Designing a minibinder for a bacterial pyrophosphokinase

The target is bacterial 2-amino-4-hydroxy-6-hydroxymethyldihydropteridine pyrophosphokinase.

Target sequence: MDTETTQSQPLWIALGSNLGDRLAILRGAKKALAKIAGLRLVGSSSLYRTAPVGGPTGQGEYLNAVLQFEATLAPFTLLERCQQIELDFGRERQERWGARTLDLDLIAYGTLCLTTTDLQLPHPRAHERRFVLAPLAELVPTLSLPGQPYRVAELLATLPGEDEVTRATDLLW

Starting binder sequence: RRWRFTVRDYSALAEEFYRRHRDRIRRYGARSPSDFEQLAWEAYRAYQNGDREYYRELLELLA

Folding the sequences together gives this model.
């Protein structure tokens, strides 16, 4: 039987929360993402605690993770769905608060390279962010992000600040 | 950069497909941009994978 539909591709989404009940927010976001038509959840990293970087503004410790999906959903529609989930979990459009309780970042979608104003894939800074690479290396240590010469595990080994991102072995999500 | 031997940027392909079908949207009622992007995405993937038959079939659906 021949298929006339797009084959699925691996998709990695980074999640972060540093305001409110971070664990509940990340669990809720995971459920919401898994319900998107055209996405099938196939892996979850551990949660990671990320120290606030140089921030005097009272930003708290992050919880970070990466999810892996098999996906057929078109990339800009995917971005729109992720942005709606971020809004649902705490960005007020009329915000005196301005802060987000949930960050979702599209990290990579198969080998797709996009450099548009609205969407960049792979994420242009993923390769330099320990809070992305650590959970990603947990799931797919041998992955090479498009445009990067080294595998994720190798990139992670080159980053400074090993103490600033630690696996939260006491939390499940 | 890897654009020298460019297959069209996905965003450009999607815009082209949306532009070509704009009059149908107006005549037959609104279709969501996501429906058009999904068809354009499938066509792009078929083209990238060298599946010329499927690519042509998808173009027929968008014509």
């Amino acid at each position: 039987m021949d298929t006339e539909t797009t084959q699925s591709q691996p998709l990695w989404i980074a999640l972060g929360s540093n305001l409110g009940d971070r664990l509940a927010i990340l669990r809720g976001a995971k459920k919401a993402l898994a319900k998107i038509a055209g996405l099938r959840l196939v892996g979850s990293s551990s949660l990671y605690r990320t120290a606030p970087v140089g921030g005097p503004t009272g930003q708290g410790e992050y919880l970070n993770a990466v999810l892996q999906f098999e996906a057929t959903l078109a990339p800009f529609t995917l971005l729109e769905r992720c942005q709606q989930i971020e809004l649902d979990f705490g960005r007020e459009r009329q915000e005196r608060w301005g802060a987000r309780t949930l960050d979702l970042d599209l990290i990579a979608y198969g080998t797709l390279c996009l450099t548009t104003t609205d969407l960049q894939l792979p994420h242009p800074r993923a390769h330099e962010r320990r809070f992305v690479l650590a959970p990603l290396a947990e799931l797919v240590p041998t992955l090479s992000l498009p445009g990067q010469p080294y595998r994720v595990a190798e990139l992670l080994a080159t980053l400074p600040g090993e103490d600033e991102v630690t696996r939260a072995t006491d939390l499940l999500w | 950069r890897r654009w020298r031997f460019t297959v069209r940027d996905y965003s450009a392909l999607a815009e082209e497909f949306y532009r070509r079908h704009r009059d149908r949207i107006r005549r037959y009622g609104a279709r969501s941009p996501s429906d058009f992007e999904q068809l354009a995405w499938e066509a792009y993937r078929a083209y990238q994978n060298g599946d010329r038959e499927y690519y042509r079939e998808l173009l027929e659906l968008l014509a």

All structures here, and the binding outcomes judged from them, are computed rather than measured.

The first design changes binder Glu37 to Gln, and predicted affinity falls. Neither version can be placed reliably on the target, so no contacts explain the difference. The starting binder remains the parent sequence.

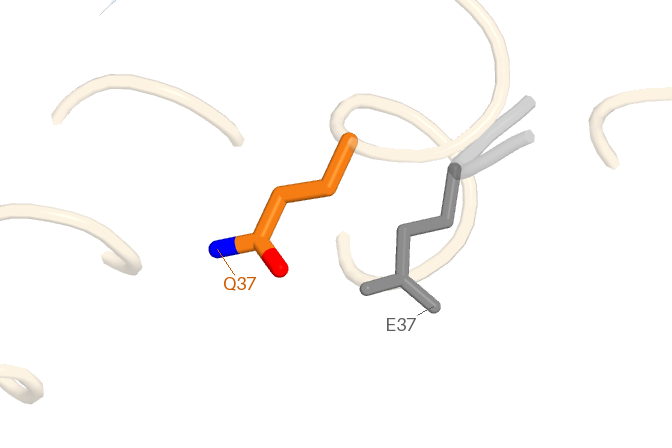
Glu37 to Gln, with the old binder overlaid on the new pose, the old side chain gray and the new orange; target residues, elsewhere blue, are too distant to draw. Dashes in these pictures mark polar contacts in a single prediction; the text goes by what most predictions agree on, which may be fewer bonds.

Changing Ala14 to Leu and Tyr54 to Arg raises predicted affinity sharply, and both are carried forward. The binder now has a defined pose, with Leu14 against target Phe76 and Arg54 grazing target Thr5 and Thr6. Hydrophobic packing by leucine is a plausible cause, but neither substitution is tested alone.

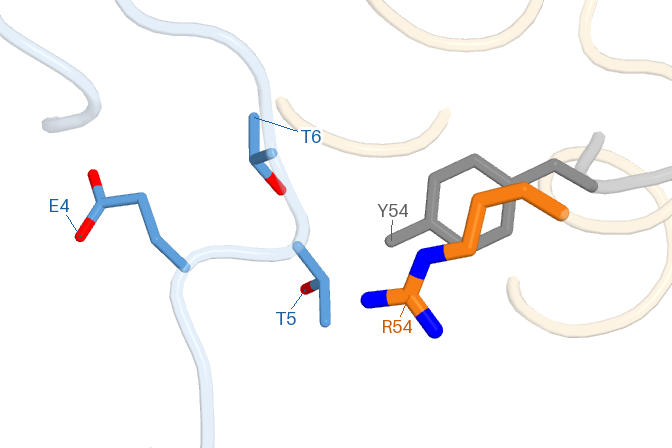
Tyr54 to Arg, beside target Glu4, Thr5 and Thr6.

Glu37 to Trp is predicted to be severely damaging. In the parent sequence, this second-helix glutamate lies against target Ala74 and Phe76 and hydrogen-bonds to the backbone of Phe76 and Thr77, as well as the Thr77 side chain. A bulky indole cannot accept those bonds, which may be why the pose becomes uncertain.

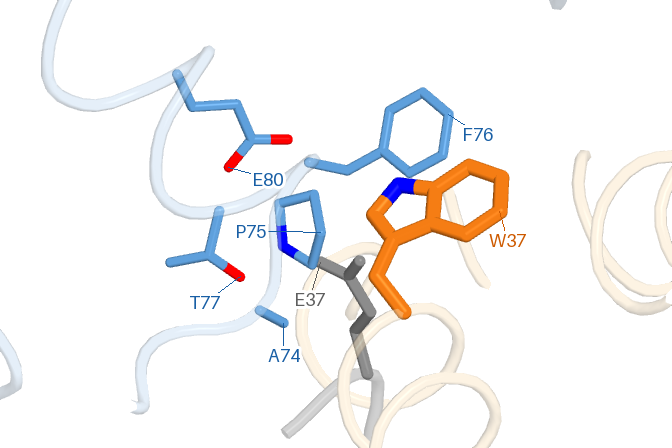
Glu37 to Trp, beside target Ala74, Phe76 and Thr77.

With Tyr10 to Met, predicted affinity drops steeply. The tyrosine, on the first helix, rests on target Pro75, Phe76, Leu112 and Leu114, whereas the methionine design has no reliable placement. This nonpolar patch seems to need more than a flexible hydrophobic chain.

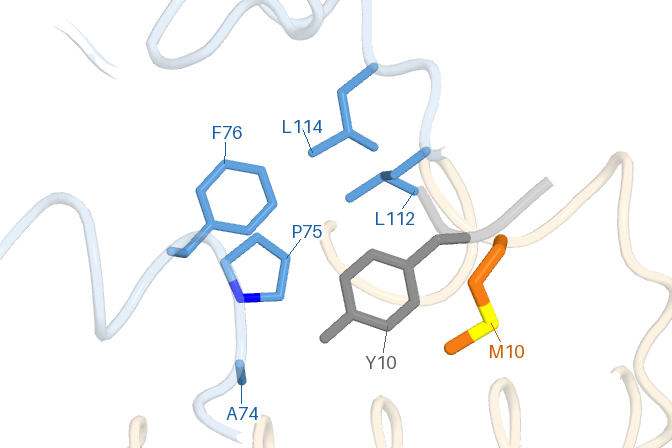
Tyr10 to Met, among target Pro75, Phe76, Leu112 and Leu114.

Glu42 to Ile with Arg45 to Val comes out far behind in the prediction. The original residues touch target Thr6 and Gln9, respectively, and no clear pose survives their replacement. Two beta-branched side chains may suit the second helix poorly, though their effects cannot be separated.

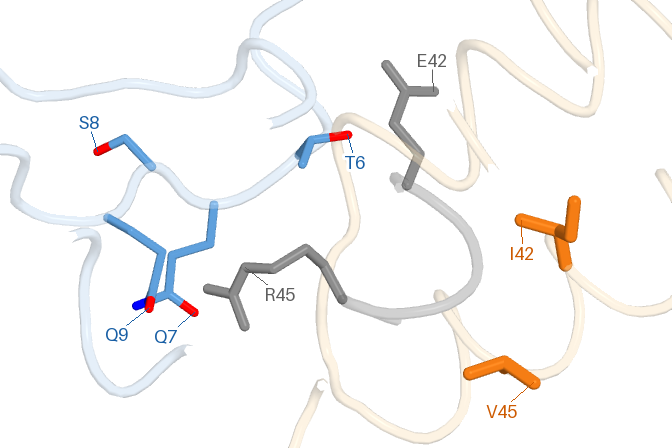
Arg45 to Val and Glu42 to Ile, overlaid on the earlier pose near target Thr6 and Gln9.

The next design combines Leu14 to Ala, Glu37 to Asp, Tyr44 to Phe and Asn49 to Asp, and the predicted effect is strongly negative. It shortens two side chains that meet target Phe76, and alters one lying on target Leu112 and another brushing target Gln7. Lost reach could explain why the binder no longer docks convincingly, but no single substitution can be blamed.

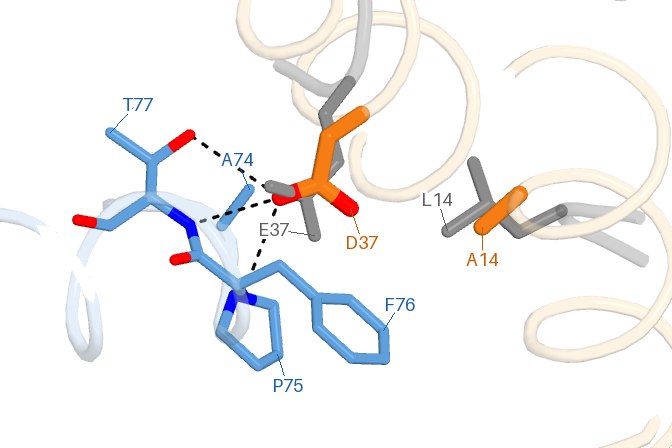
Glu37 to Asp and Leu14 to Ala, near target Phe76 and Thr77.

Ser34 to Ala increases predicted affinity and enters the parent sequence. Both residues sit against target Thr77, so the contacts do not explain the gain. Alanine's greater helix propensity may help the second helix.

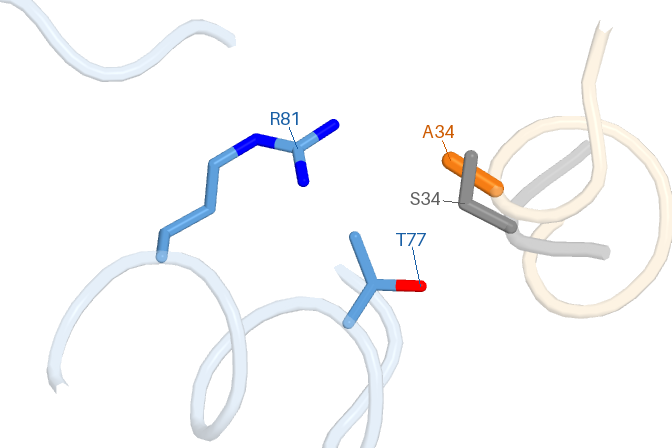
Ser34 to Ala, beside target Thr77 and Arg81.

Predicted affinity decreases greatly with Glu37 to Thr and Glu57 to Tyr, and the pose is no longer dependable. Binder Glu57, on the third helix, has no lasting target contact. Suspicion therefore falls on threonine, probably too short to reproduce the glutamate's bonds to target Phe76 and Thr77, although it is not tested alone.

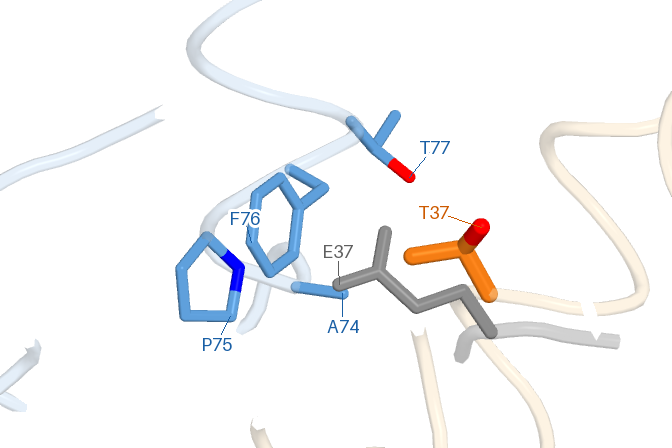
Glu37 to Thr, beside target Ala74, Phe76 and Thr77.

Together, Tyr10 to Ser, Trp41 to Tyr, Glu42 to Gln and Arg45 to Lys are predicted to be highly damaging. In the parent sequence, Trp41 spans target Ala74, Pro75, Tyr109 and Leu112 and hydrogen-bonds to the Thr72 backbone. Binder Arg45 meets target Gln9, while Glu42 has no consistent partner. Shrinking the aromatics at 10 and 41 is a likely, though unproven, reason that no firm pose remains.

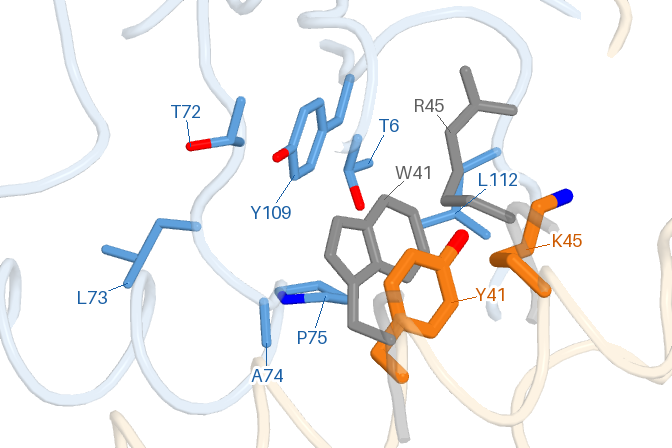
Trp41 to Tyr and Arg45 to Lys, overlaid on the earlier pose near target Thr72, Pro75, Tyr109 and Leu112.

Trp41 to His with Arg54 to Leu also lowers predicted affinity sharply, leaving the placement unresolved. Binder Arg54 has no persistent contact at this stage, which points tentatively to position 41. Histidine, like tyrosine, offers a smaller ring surface to the target around Pro75 and Tyr109.

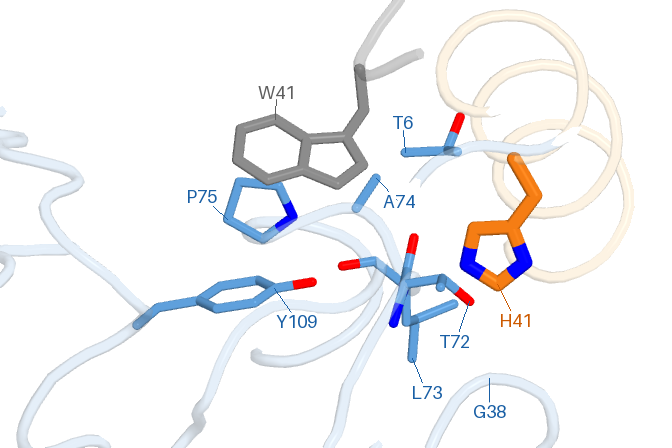
Trp41 to His, overlaid on the earlier pose near target Thr72, Pro75 and Tyr109.

Tyr10 to Gln has a large negative predicted effect. The binder shifts, and position 10 trades target Pro75, Phe76 and Leu114 for contact with Leu112 and hydrogen bonds to the Cys113 backbone. Binder Ser11 gains a bond to the target Thr115 backbone, but Leu14 leaves target Phe76 and Tyr44 leaves target Leu112. The new polar contacts apparently cannot repay the lost packing.

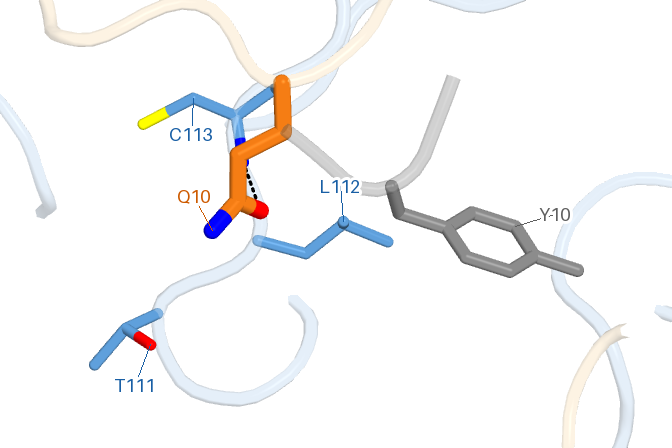
Tyr10 to Gln, with the old binder overlaid on the new pose near target Thr111, Leu112 and Cys113.

Ile25 to Tyr comes out ahead in the prediction and is kept. The pose shifts, yet neither side chain at this first-helix position holds a target contact, so any benefit is presumably indirect.

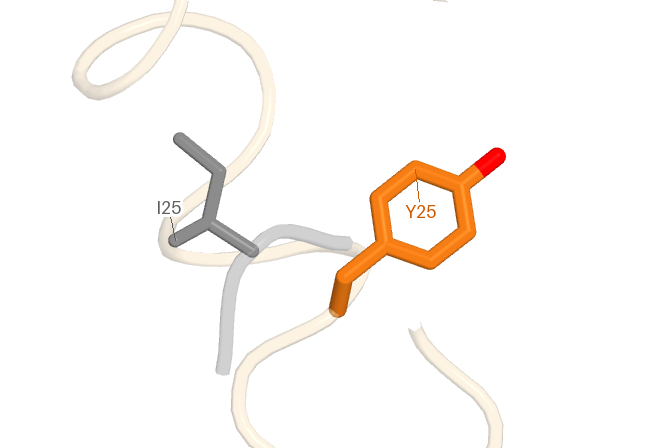
Ile25 to Tyr, with the old binder overlaid on the new pose and no target residue near enough to draw.

Ser11 to Val leaves predicted affinity essentially unchanged. Serine only skims target Leu114 and Thr116, while valine settles against Thr116. Binder Val7 picks up target Leu112 and Leu114, and Arg45 reaches target Thr6, but Tyr10 loses target Leu114. These changes may cancel, and the parent sequence keeps serine.

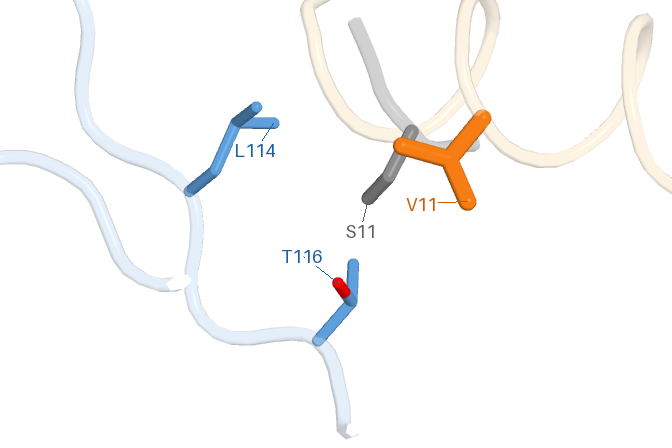
Ser11 to Val, beside target Leu114 and Thr116.

Glu37 to Gln is tried on the current parent sequence, and predicted affinity falls steeply. The glutamate's bonds to target Phe76 and Thr77 give way to an uncertain pose. Glutamine is nearly the same size, so the charged carboxylate seems to matter, probably because it suits backbone NH groups at the start of a target helix.

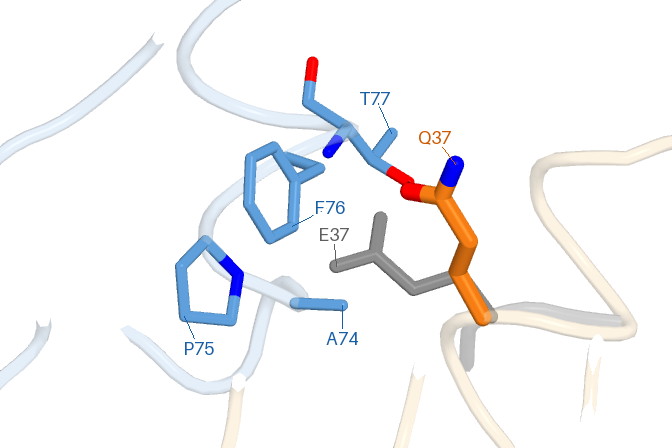
Glu37 to Gln, beside target Ala74, Phe76 and Thr77.

A design with Ala34 to Ser, Phe36 to Ile, Glu42 to Asn and Arg45 to Leu is predicted to be advantageous, and becomes the parent sequence. Asn42 packs against and hydrogen-bonds to target Thr6, which glutamate only grazed. Leu45 retains target Gln9 but gives up arginine's bond to the target Gln7 backbone. Ser34 rests on target Thr77, and Ile36 stays off the interface. Binder Tyr10 also gains target Leu112, and Trp41 gains a hydrogen bond to target Tyr109. The credit belongs to the set as a whole.

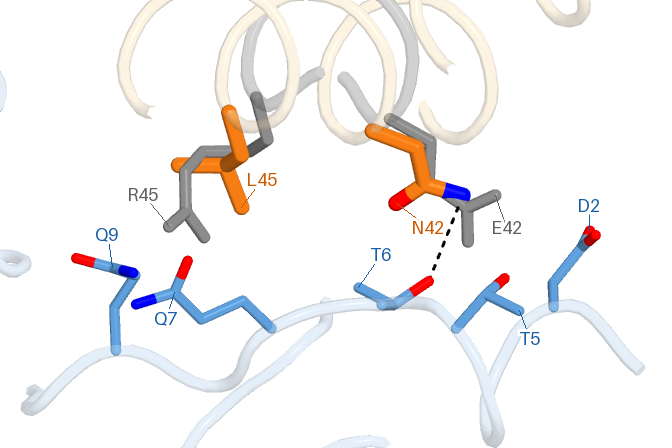
Arg45 to Leu and Glu42 to Asn, near target Thr6, Gln7 and Gln9.

Leu45 to Tyr decreases predicted affinity, so leucine stays. Both lie against target Gln9, and the contacts offer no explanation.

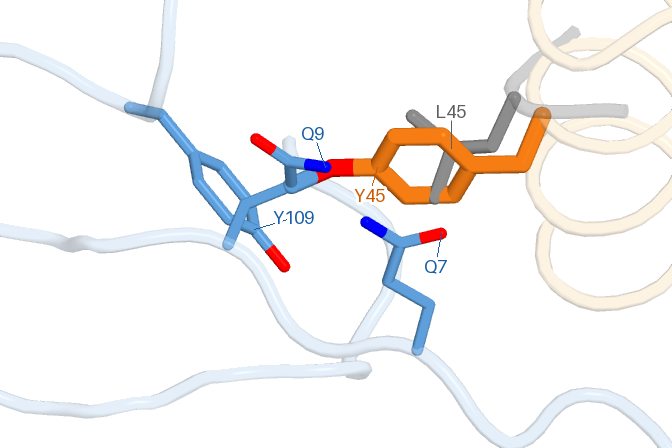
Leu45 to Tyr, beside target Gln7, Gln9 and Tyr109.

Ala30 to Pro with Asn49 to Arg is predicted to be tolerated, with no real gain, and is not kept. Position 30 is in a binder loop with no regular target contact. Arg49 hydrogen-bonds to target Gln7 as asparagine does, and Leu45 adds a contact with that same glutamine.

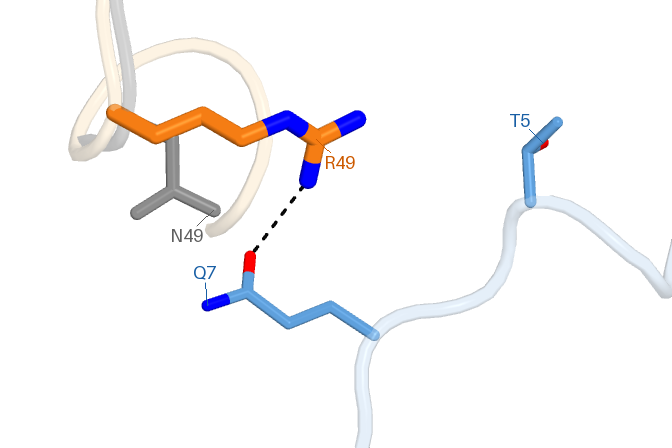
Asn49 to Arg, beside target Thr5 and Gln7.

Combining Tyr10 to Met, Ser11 to Ala, Gln38 to Thr and Asn42 to Ser puts the design far behind in the prediction, with no trustworthy pose. In the parent sequence, Gln38 lies on target Leu73 and hydrogen-bonds to the Thr72 and Ala74 backbone, Asn42 bonds to target Thr6, and Ser11 makes only glancing contacts. Shorter side chains may miss those bonds, but Met10 was already very damaging alone and could suffice.

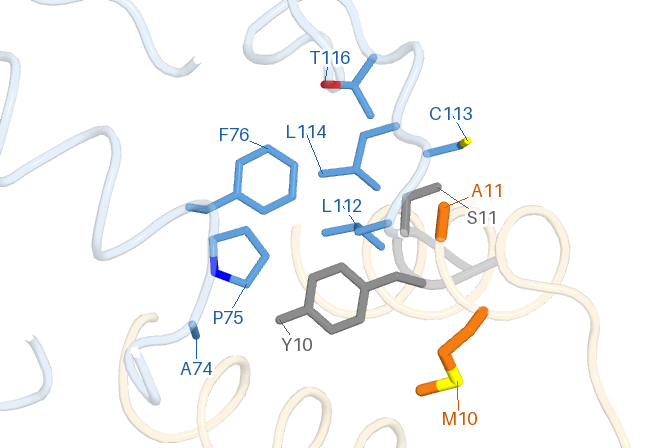
Tyr10 to Met and Ser11 to Ala, near target Phe76, Leu112, Leu114 and Thr116.

The best design overall carries Leu14, Tyr25, Ile36, Asn42, Leu45 and Arg54, with position 34 back to serine. Its interface is confidently modelled, and its predicted affinity is far above that of the start.

Final binder sequence: RRWRFTVRDYSALLEEFYRRHRDRYRRYGARSPSDIEQLAWNAYLAYQNGDRERYRELLELLA

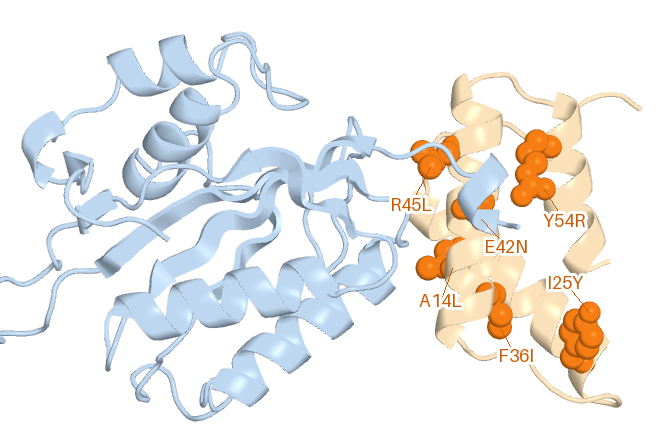
The final complex, with the target pale blue, the binder pale orange and side chains that differ from the start as orange spheres.

The predictions favor a binder with glutamate at 37, bonding to target Phe76 and Thr77, and tyrosine at 10, covering target Pro75, Phe76, Leu112 and Leu114. Single substitutions support both. Combined substitutions suggest, less directly, a large aromatic tryptophan at 41 by target Pro75 and Tyr109, and a hydrophobic leucine at 14 on target Phe76.

Around this core, the favored design has a small residue at 34, Gln38 bonding to the target backbone, Tyr44 on target Leu112 and Leu45 on target Gln9. Its polar Asn42, Asn49 and Arg54 bond to target Thr6, Gln7 and Thr5, respectively. The predictions argue against replacing Glu37 even with glutamine, exchanging Tyr10 for a flexible or small polar residue, or putting tyrosine at 45. More tentatively, they disfavor smaller rings at 41 and paired beta-branched residues at 42 and 45.